The target was a bacterial DUF167 domain-containing protein: MYLKVKVNPGARRESVERVGPDAFAVSVREKPRDNAANRRVCEVMAAALGVPVGRVRIVRGHHAHSKIIEVPDLS

The starting binder was an antibody Fv: VH: QVQLVQSGAEVKKPGASVKVSCKASGYTPTIYAVHWVRQAPGQGLEWMGWIQTLFDDTNYAQKVQGRVTMTADTSTSTAYMDLRSLRSDDTAVYYCARFGGPVDGSVWGQGTTVTVSS VL: DIVMTQTPLSLSVTPGQPASISCKSSQSLLGFLGYILLYWYLQKPGQPPQLLIYEASNRFSGVPDRFSGSGSGTDFTLKISRVEAEDVGIYYCMQSDILPYTFGQGTKVEIK

Co-folded model of the target and the binder:
């Protein structure tokens, strides 16, 4: 399934908040460079959802703060 | 840093149930999924399932499906694992764990010994 | 379910000698961005597991450089270049590529 993620990179604290049925606000400490922030967004979402991080991928918005991620179906 | 503190040891008879608690302490901006892993005496690690609060969902290992209920109270940052219809082969140390990425590693509770004996 | 098979199940090692532990997965582990979701844990007596190696080959923060991990696909190895007394315990590989997460059977490492 696909989730909408708004990313705040370079934040002082990490957070994940659900802001709509399929929408999340994610803050990561990593700067938006060399895939570090993108990798951490996937790790944080995977850890929050209890799914393997290798099954979480960014499908749109690799260089934007607004992203679409694909995760396994949770049912 | 984040710590997971579990409830104390339990001694139960076959057919009873046990509920183990797992409280997160320290800084935690959100509750991540809580995994439950058990270890029978002299045996390896066995994953039992997880609970996550983002979609209020659970996933249970087939071996314990139908006998386990995992719940969470986000207001107290506490997860629970309730195992029913206990058998002697449920005797184990029960761990709660949060699995993170390369920076966070993994965070494990101290373990809760559950002994099931007649 | 991915079955993780460790060999050997026990090792008795003279202090200062090397040790090697094999872990084989029942199917290939395909990770995120080319990272292999294979982990090595050490469980010391009376303690919960602690992370040694993440993503097959990377040492976790604070882990001595005598520990190294390698492998890809289905075949993975943990090496200890010189075993010390503090390395005693049970070593587990774990995959987090597909739910359910699964562990190898464990390898008990003892000092002779």
């Amino acid at each position: 399934m696909y989730l909408k993620v708004k990313v705040n990179p370079g934040a002082r604290r990490e957070s994940v908040e659900r802001v709509g049925p399929d929408a999340f606000a994610v803050s990561v400490r990593e700067k938006p460079r060399d895939n570090a922030a993108n990798r951490r967004v996937c790790e944080v979402m995977a850890a929050a959802l209890g799914v393997p991080v290798g099954r979480v991928r960014i499908v749109r918005g690799h260089h934007a703060h607004s992203k679409i991620i694909e995760v396994p179906d949770l049912s | 840093q984040v710590q997971l503190v579990q409830s104390g040891a339990e001694v139960k008879k076959p057919g009873a149930s046990v509920k183990v608690s797992c409280k997160a302490s320290g800084y935690t901006p959100t509750i991540y999924a809580v995994h439950w892993v058990r270890q029978a005496p002299g045996q390896g690690l066995e994953w039992m399932g997880w609970i996550q609060t983002l979609f209020d969902d659970t996933n249970y290992a087939q071996k314990v499906q139908g006998r386990v209920t995992m719940t969470a109270d986000t207001s107290t940052s506490t997860a629970y694992m309730d195992l029913r219809s206990l058998r002697s082969d449920d005797t184990a140390v029960y761990y709660c764990a949060r699995f993170g990425g390369p920076v966070d590693g993994s965070v494990w509770g101290q373990g809760t010994t559950v002994t099931v004996s007649s | 379910d991915i079955v993780m098979t460790q060999t050997p199940l026990s090792l008795s090692v003279t202090p200062g000698q090397p040790a090697s532990i094999s872990c084989k997965s029942s199917q290939s582990l395909l990770g995120f961005l080319g990272y292999i979701l294979l982990y090595w844990y050490l469980q010391k007596p009376g303690q919960p597991p602690q992370l040694l190696i993440y993503e097959a080959s990377n040492r976790f923060s604070g882990v001595p450089d005598r520990f190294s991990g390698s492998g890809s696909g289905t075949d993975f190895t943990l090496k200890i270049s010189r075993v010390e007394a503090e390395d005693v315990g049970i070593y587990y590989c774990m995959q987090s590529d597909i739910l359910p997460y699964t562990f190898g059977q464990g390898t008990k490492v003892e000092i002779k």

The site considered here spanned a target helix (Arg39 to Leu49), the following loop and strand (Gly50 to Ile58), and neighbours such as Val16, Arg18 and Phe24. Numbering is sequential along each chain and follows no antibody scheme. All structures and outcomes below were computed, and none was verified by measurement. The reference, meaning the best design so far, was initially the starting Fv, which had no reliable placement on the target.

Heavy-chain Ala33Gly/Gln52Asn had a negative predicted binding outlook. The changes shortened side chains in CDR-H1 and CDR-H2, but neither version docked convincingly, so no contacts could explain the decline.

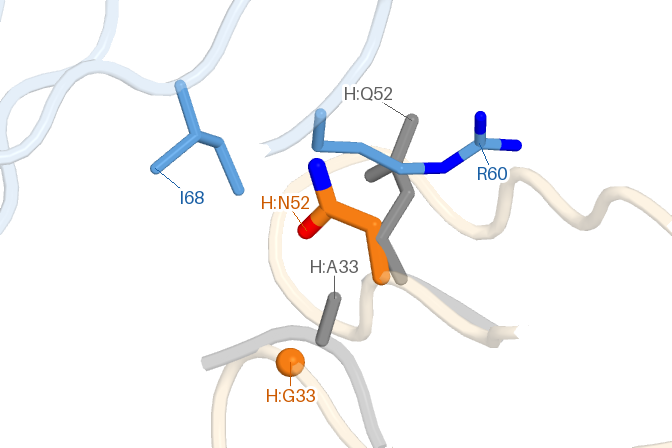
Heavy-chain Ala33Gly/Gln52Asn is overlaid near target Arg60 and Ile68, with old side chains gray, new ones orange and target residues blue. Each close-up shows one of several predicted models, with close polar atoms joined by dashes; a bond that most other predictions lack is treated as absent in the text.

With light-chain Leu37Tyr, predicted affinity decreased. This put a larger aromatic side chain into CDR-L1, but the binding mode stayed uncertain, as did the cause.

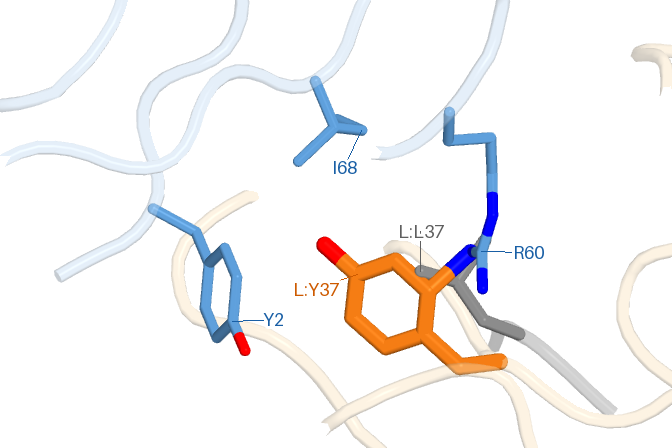
Light-chain Leu37Tyr is overlaid near target Tyr2, Arg60 and Ile68.

Heavy-chain Tyr32Pro/Phe55Leu seemed to hurt modelled binding. CDR-H1 and CDR-H2 each lost an aromatic ring, and neither change could be blamed separately in this still unresolved complex.

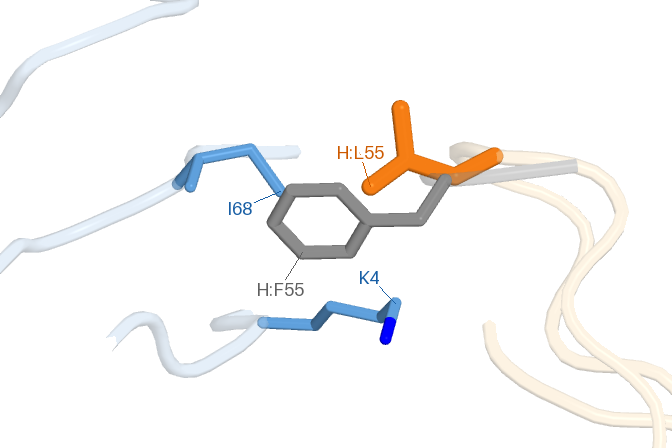
Heavy-chain Phe55Leu is overlaid near target Lys4 and Ile68.

Computed affinity following heavy-chain Phe99Asn/light-chain Tyr35Trp turned out lower. CDR-H3 traded a ring for a small amide while CDR-L1 gained bulk, again without trustworthy contacts to interpret.

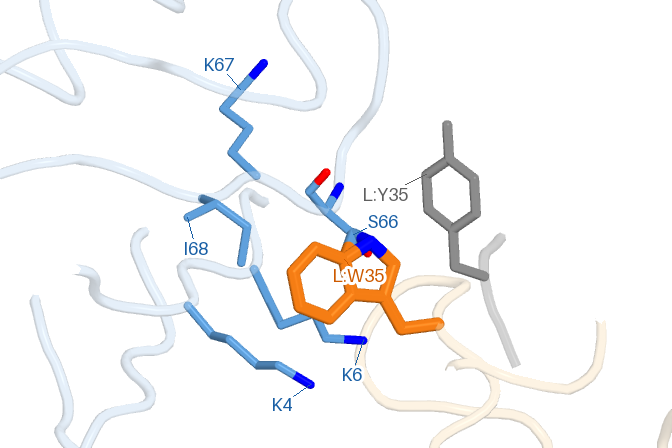
Light-chain Tyr35Trp is overlaid near target Lys4, Lys6 and Ile68.

Heavy-chain Gly101Lys presumably made the binder superior to the reference. The Fv now took a definite position, with the new CDR-H3 lysine lying against Glu43 on the target helix and forming a salt bridge to it. Glycine had no side chain to offer, so this charge pair plausibly anchored the complex. The candidate became the reference.

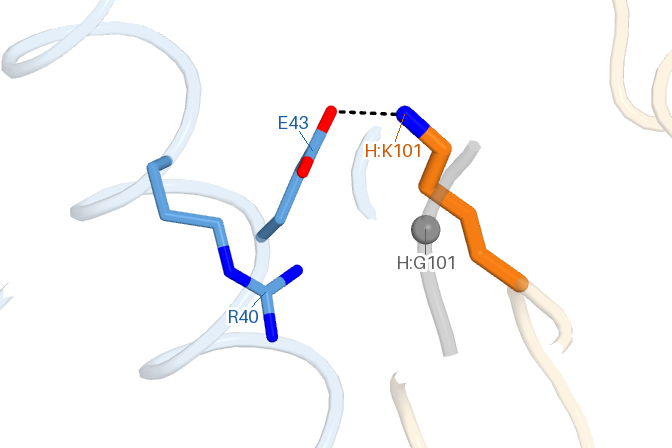
Heavy-chain Gly101Lys is shown with target Arg40 and Glu43.

Once heavy-chain Tyr32Pro/light-chain Asp97Met was made, the binder was expected to grip far more loosely than the reference. The tyrosine had rested on target Ala47 and Ala48, and the CDR-L3 aspartate had formed a salt bridge with target Arg55. With both replaced, the docking became unreliable.

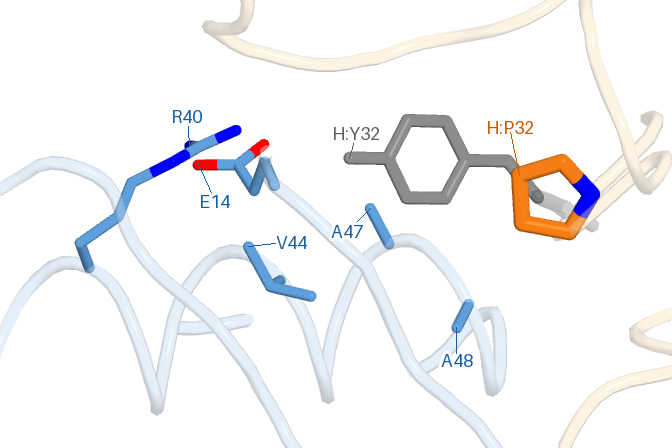
Heavy-chain Tyr32Pro is overlaid near target Val44, Ala47 and Ala48.

For light-chain Asp97Met alone, the predicted outlook was strongly negative. Neutral methionine could not replace the salt bridge to target Arg55, and the Fv lost its defined position, suggesting that this reference depended on that charge pair.

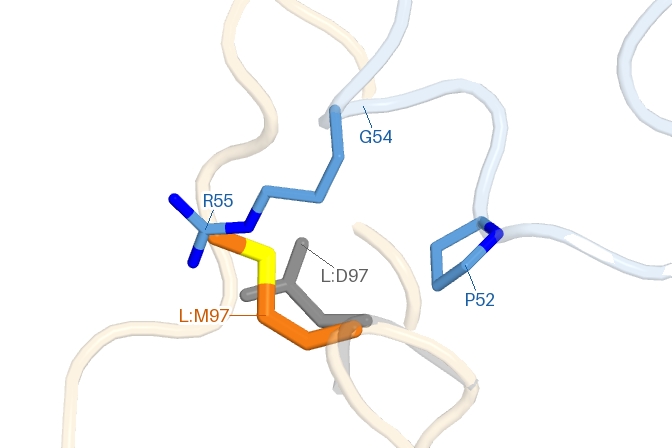
Light-chain Asp97Met is overlaid near target Pro52, Gly54 and Arg55.

With heavy-chain His35Tyr, modelled affinity fell sharply. The CDR-H1 histidine had only grazed target Gly50, so lost contact hardly explained why no dependable complex remained. The larger ring may have crowded the surrounding loops.

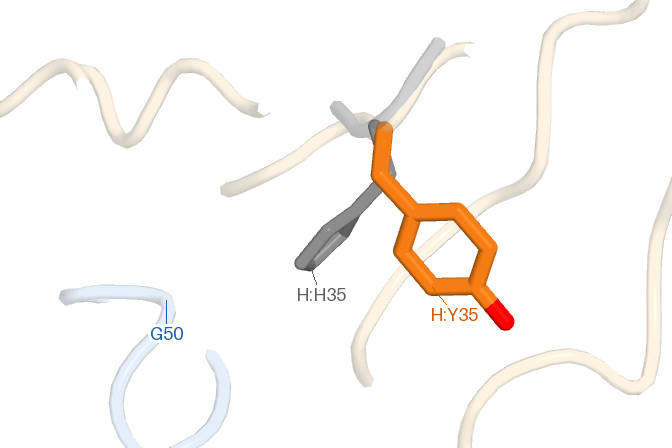
Heavy-chain His35Tyr is overlaid near target Gly50.

Heavy-chain Leu54Ala/light-chain Asp97Glu seemed to hurt predicted binding badly. The CDR-H2 leucine had nestled among target Val16, Phe24, Ala48 and Leu49, its backbone hydrogen bonding to Arg18. Alanine probably underfilled that hydrophobic patch, while the longer glutamate may have misaligned the salt bridge to target Arg55. Either could have unsettled the docking.

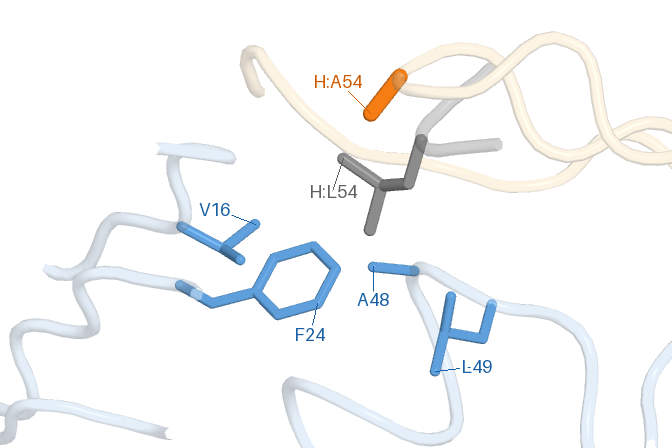
Heavy-chain Leu54Ala is overlaid near target Val16, Phe24, Ala48 and Leu49.

Computed affinity following heavy-chain Tyr32Pro alone turned out much lower, and no clear binding mode survived. Proline removed the ring covering target Ala47 and Ala48, and its constrained backbone may also have distorted CDR-H1.

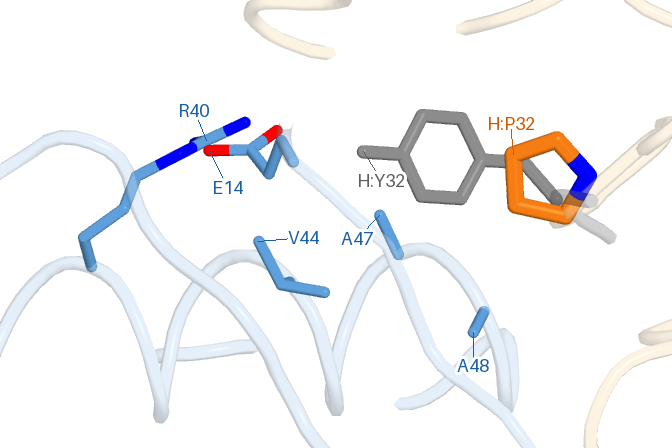
Heavy-chain Tyr32Pro is superimposed beside target Val44, Ala47 and Ala48.

Light-chain Leu33Ile left predicted binding on par with the reference. The leucine had hydrogen bonded to target Arg39 through its backbone, whereas isoleucine made no persistent contact. That bond apparently mattered little, and the change was not kept.

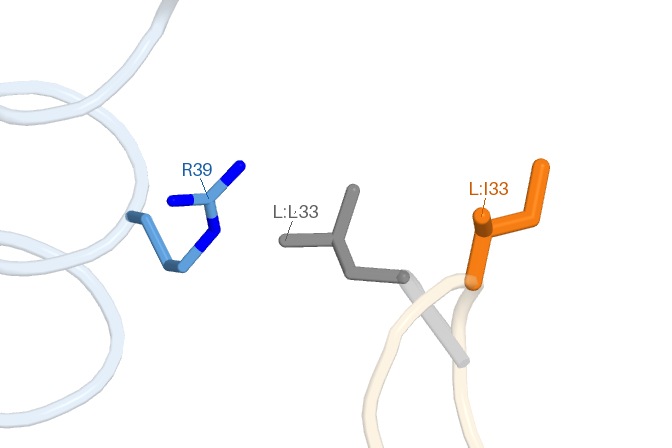
Light-chain Leu33Ile is shown with target Arg39.

Once heavy-chain Gln52Leu/Lys101Arg was made, the modelled grip was far looser. Glutamine had lain against target Leu49 and lysine had paired with target Glu43, but the candidate could not be placed reliably. Arginine preserved the charge with a different shape, and leucine removed a polar amide. Their effects were not separated.

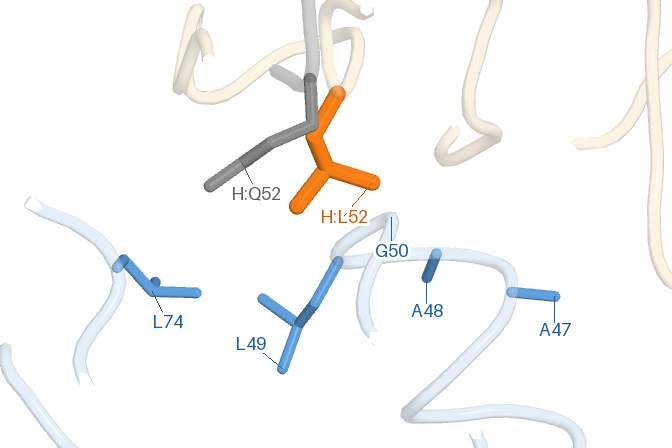
Heavy-chain Gln52Leu is overlaid near target Ala48, Leu49 and Gly50.

Heavy-chain Gln52Pro/light-chain Tyr35Val had a strongly negative computed outlook. Besides the glutamine beside target Leu49, it removed a tyrosine that had hydrogen bonded to target Glu43 and covered Val53 and Gly54. Valine lacked that reach and hydroxyl, and proline may have bent CDR-H2, either of which could explain the uncertain docking.

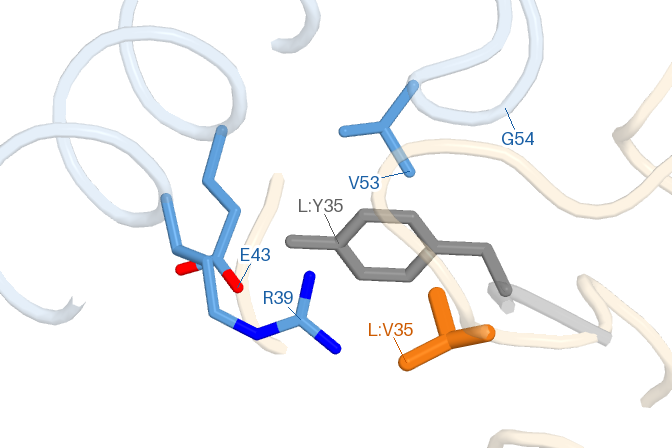
Light-chain Tyr35Val is overlaid near target Glu43, Val53 and Gly54.

With heavy-chain Asp57Ala, predicted affinity increased. The CDR-H2 aspartate had brushed target Leu74 and Ser75, and alanine made no lasting contact, so no new interaction at this position explained the gain. Removing an unpaired negative charge near the target's C-terminus may have helped. This change was carried forward.

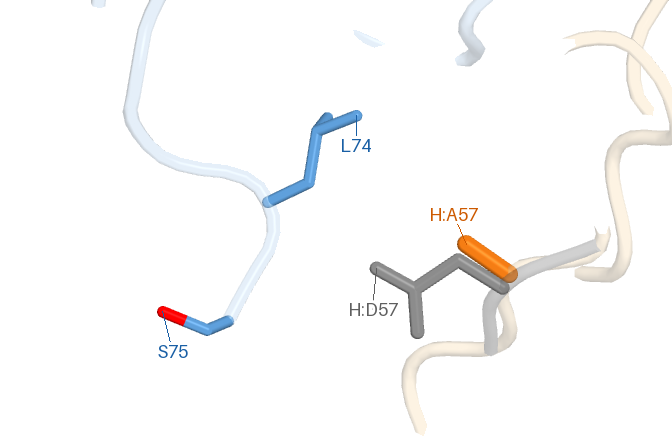
Heavy-chain Asp57Ala is shown with target Leu74 and Ser75.

Heavy-chain Tyr32Pro/light-chain Leu33Tyr seemed to hurt modelled binding severely. The reference's packing against target Ala47 and Ala48 and its backbone bond to target Arg39 gave way to an ill-defined complex. The proline had been very damaging alone, so this said little about the new tyrosine.

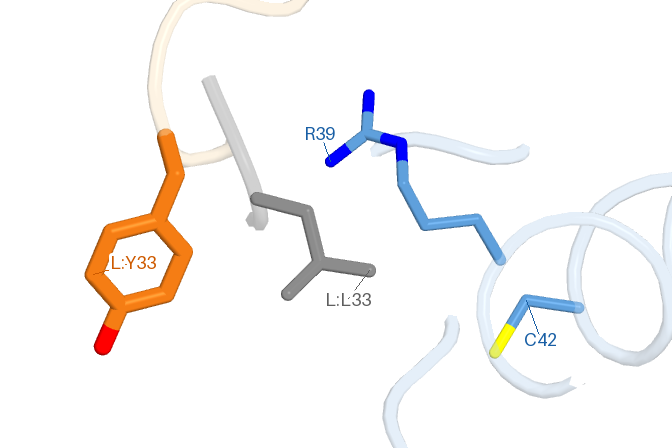
Light-chain Leu33Tyr is overlaid near target Arg39 and Cys42.

Computed affinity following light-chain Phe32Tyr/Asp97Met turned out higher, and both changes entered the reference. Like phenylalanine, the CDR-L1 tyrosine lay along target Gly54 to Arg57, with a backbone-to-backbone hydrogen bond to Gly54. Methionine gave up the aspartate's salt bridge and backbone bond to target Arg55, only skimming it and Pro52. That loss had been costly earlier, so the new tyrosine, heavy-chain Ala57 or both may have made it tolerable.

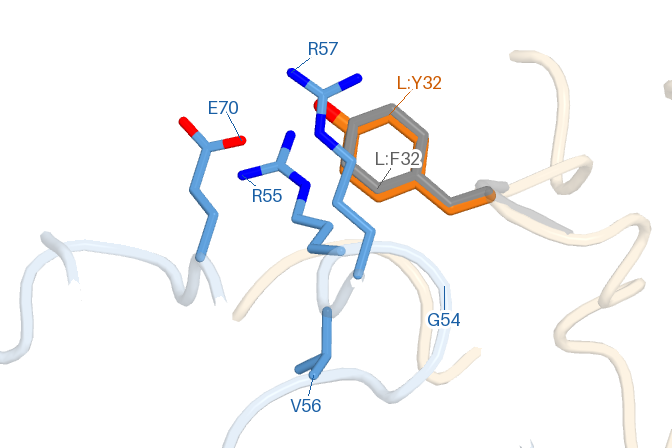
Light-chain Phe32Tyr is shown with target Gly54 to Arg57 and Glu70.

Light-chain Tyr32Phe presumably made the binder inferior to the reference. This reversal isolated the hydroxyl, yet the ring's contacts stayed the same, and heavy-chain Ile31 even gained packing against target Val16. The contacts thus left the result unexplained, although a polar ring edge may have suited this arginine-rich surface. Tyrosine stayed.

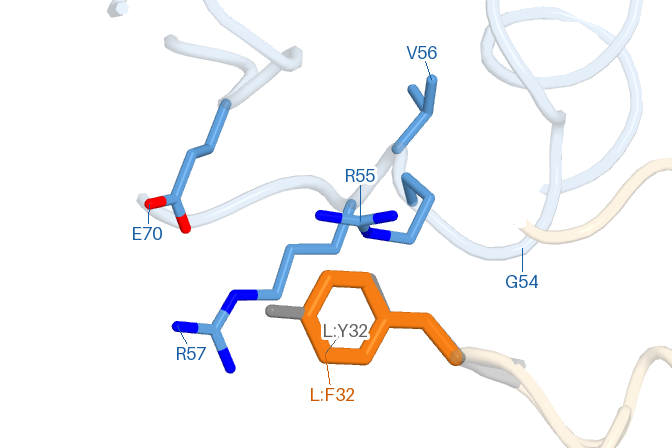
Light-chain Tyr32Phe is shown with target Gly54 to Arg57 and Glu70.

Once light-chain Leu33Tyr/Tyr35Arg was made, the binder was expected to grip more tightly than the reference. Position 33 exchanged its backbone bond to target Arg39 for packing against Arg57 and a hydrogen bond to the Ile58 backbone. At position 35, arginine replaced a hydrogen bond to target Glu43 with a salt bridge, stayed against Val53 and bonded to the Arg39 backbone. Its charge may also have eased repulsion between target Glu43 and nearby light-chain Glu55.

Elsewhere, heavy-chain Ile31 met target Val16 and heavy-chain Gln52 bonded to the target Leu49 backbone, while heavy-chain Phe55 lost contact with target Leu3. Both changes were kept, though neither could be credited alone.

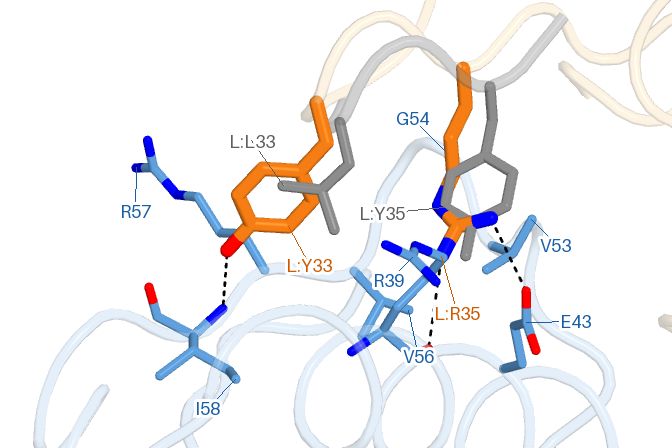
Light-chain Leu33Tyr/Tyr35Arg is shown with target Arg39, Glu43, Val53, Arg57 and Ile58.

That candidate was the best overall, with a well-defined modelled interface and far better predicted binding than the start. It carried heavy-chain Asp57Ala/Gly101Lys and light-chain Phe32Tyr/Leu33Tyr/Tyr35Arg/Asp97Met.

Its sequence was: VH: QVQLVQSGAEVKKPGASVKVSCKASGYTPTIYAVHWVRQAPGQGLEWMGWIQTLFDATNYAQKVQGRVTMTADTSTSTAYMDLRSLRSDDTAVYYCARFGKPVDGSVWGQGTTVTVSS VL: DIVMTQTPLSLSVTPGQPASISCKSSQSLLGYYGRILLYWYLQKPGQPPQLLIYEASNRFSGVPDRFSGSGSGTDFTLKISRVEAEDVGIYYCMQSMILPYTFGQGTKVEIK

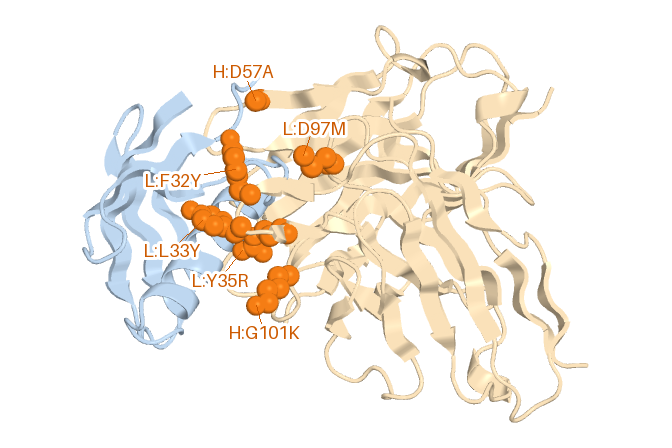
The whole final complex is shown with the target pale blue, the binder pale orange and side chains that differ from the start as orange spheres.

Taken together, the predictions favored positive charge facing target Glu43, most clearly heavy-chain Lys101, joined by light-chain Arg35. They also favored hydrophobic cover at the end of the helix: heavy-chain Tyr32 over target Ala47 and Ala48, and heavy-chain Leu54 and Phe55 against target Phe24 and Leu49. In the best model, heavy-chain Trp50 and Gln52 supplied hydrogen bonds to the adjacent target backbone, and heavy-chain Asp104 paired with target Arg40, though none was tested alone. Along target Gly54 to Ile58, the preferred design placed tyrosines at light-chain 32 and 33, with the cleaner evidence for 32.

The predictions argued against proline at heavy-chain 32, tyrosine at heavy-chain 35 and aspartate at heavy-chain 57, where small, neutral alanine did better. They tolerated losing the salt bridge from light-chain 97 to target Arg55 only alongside favorable changes elsewhere.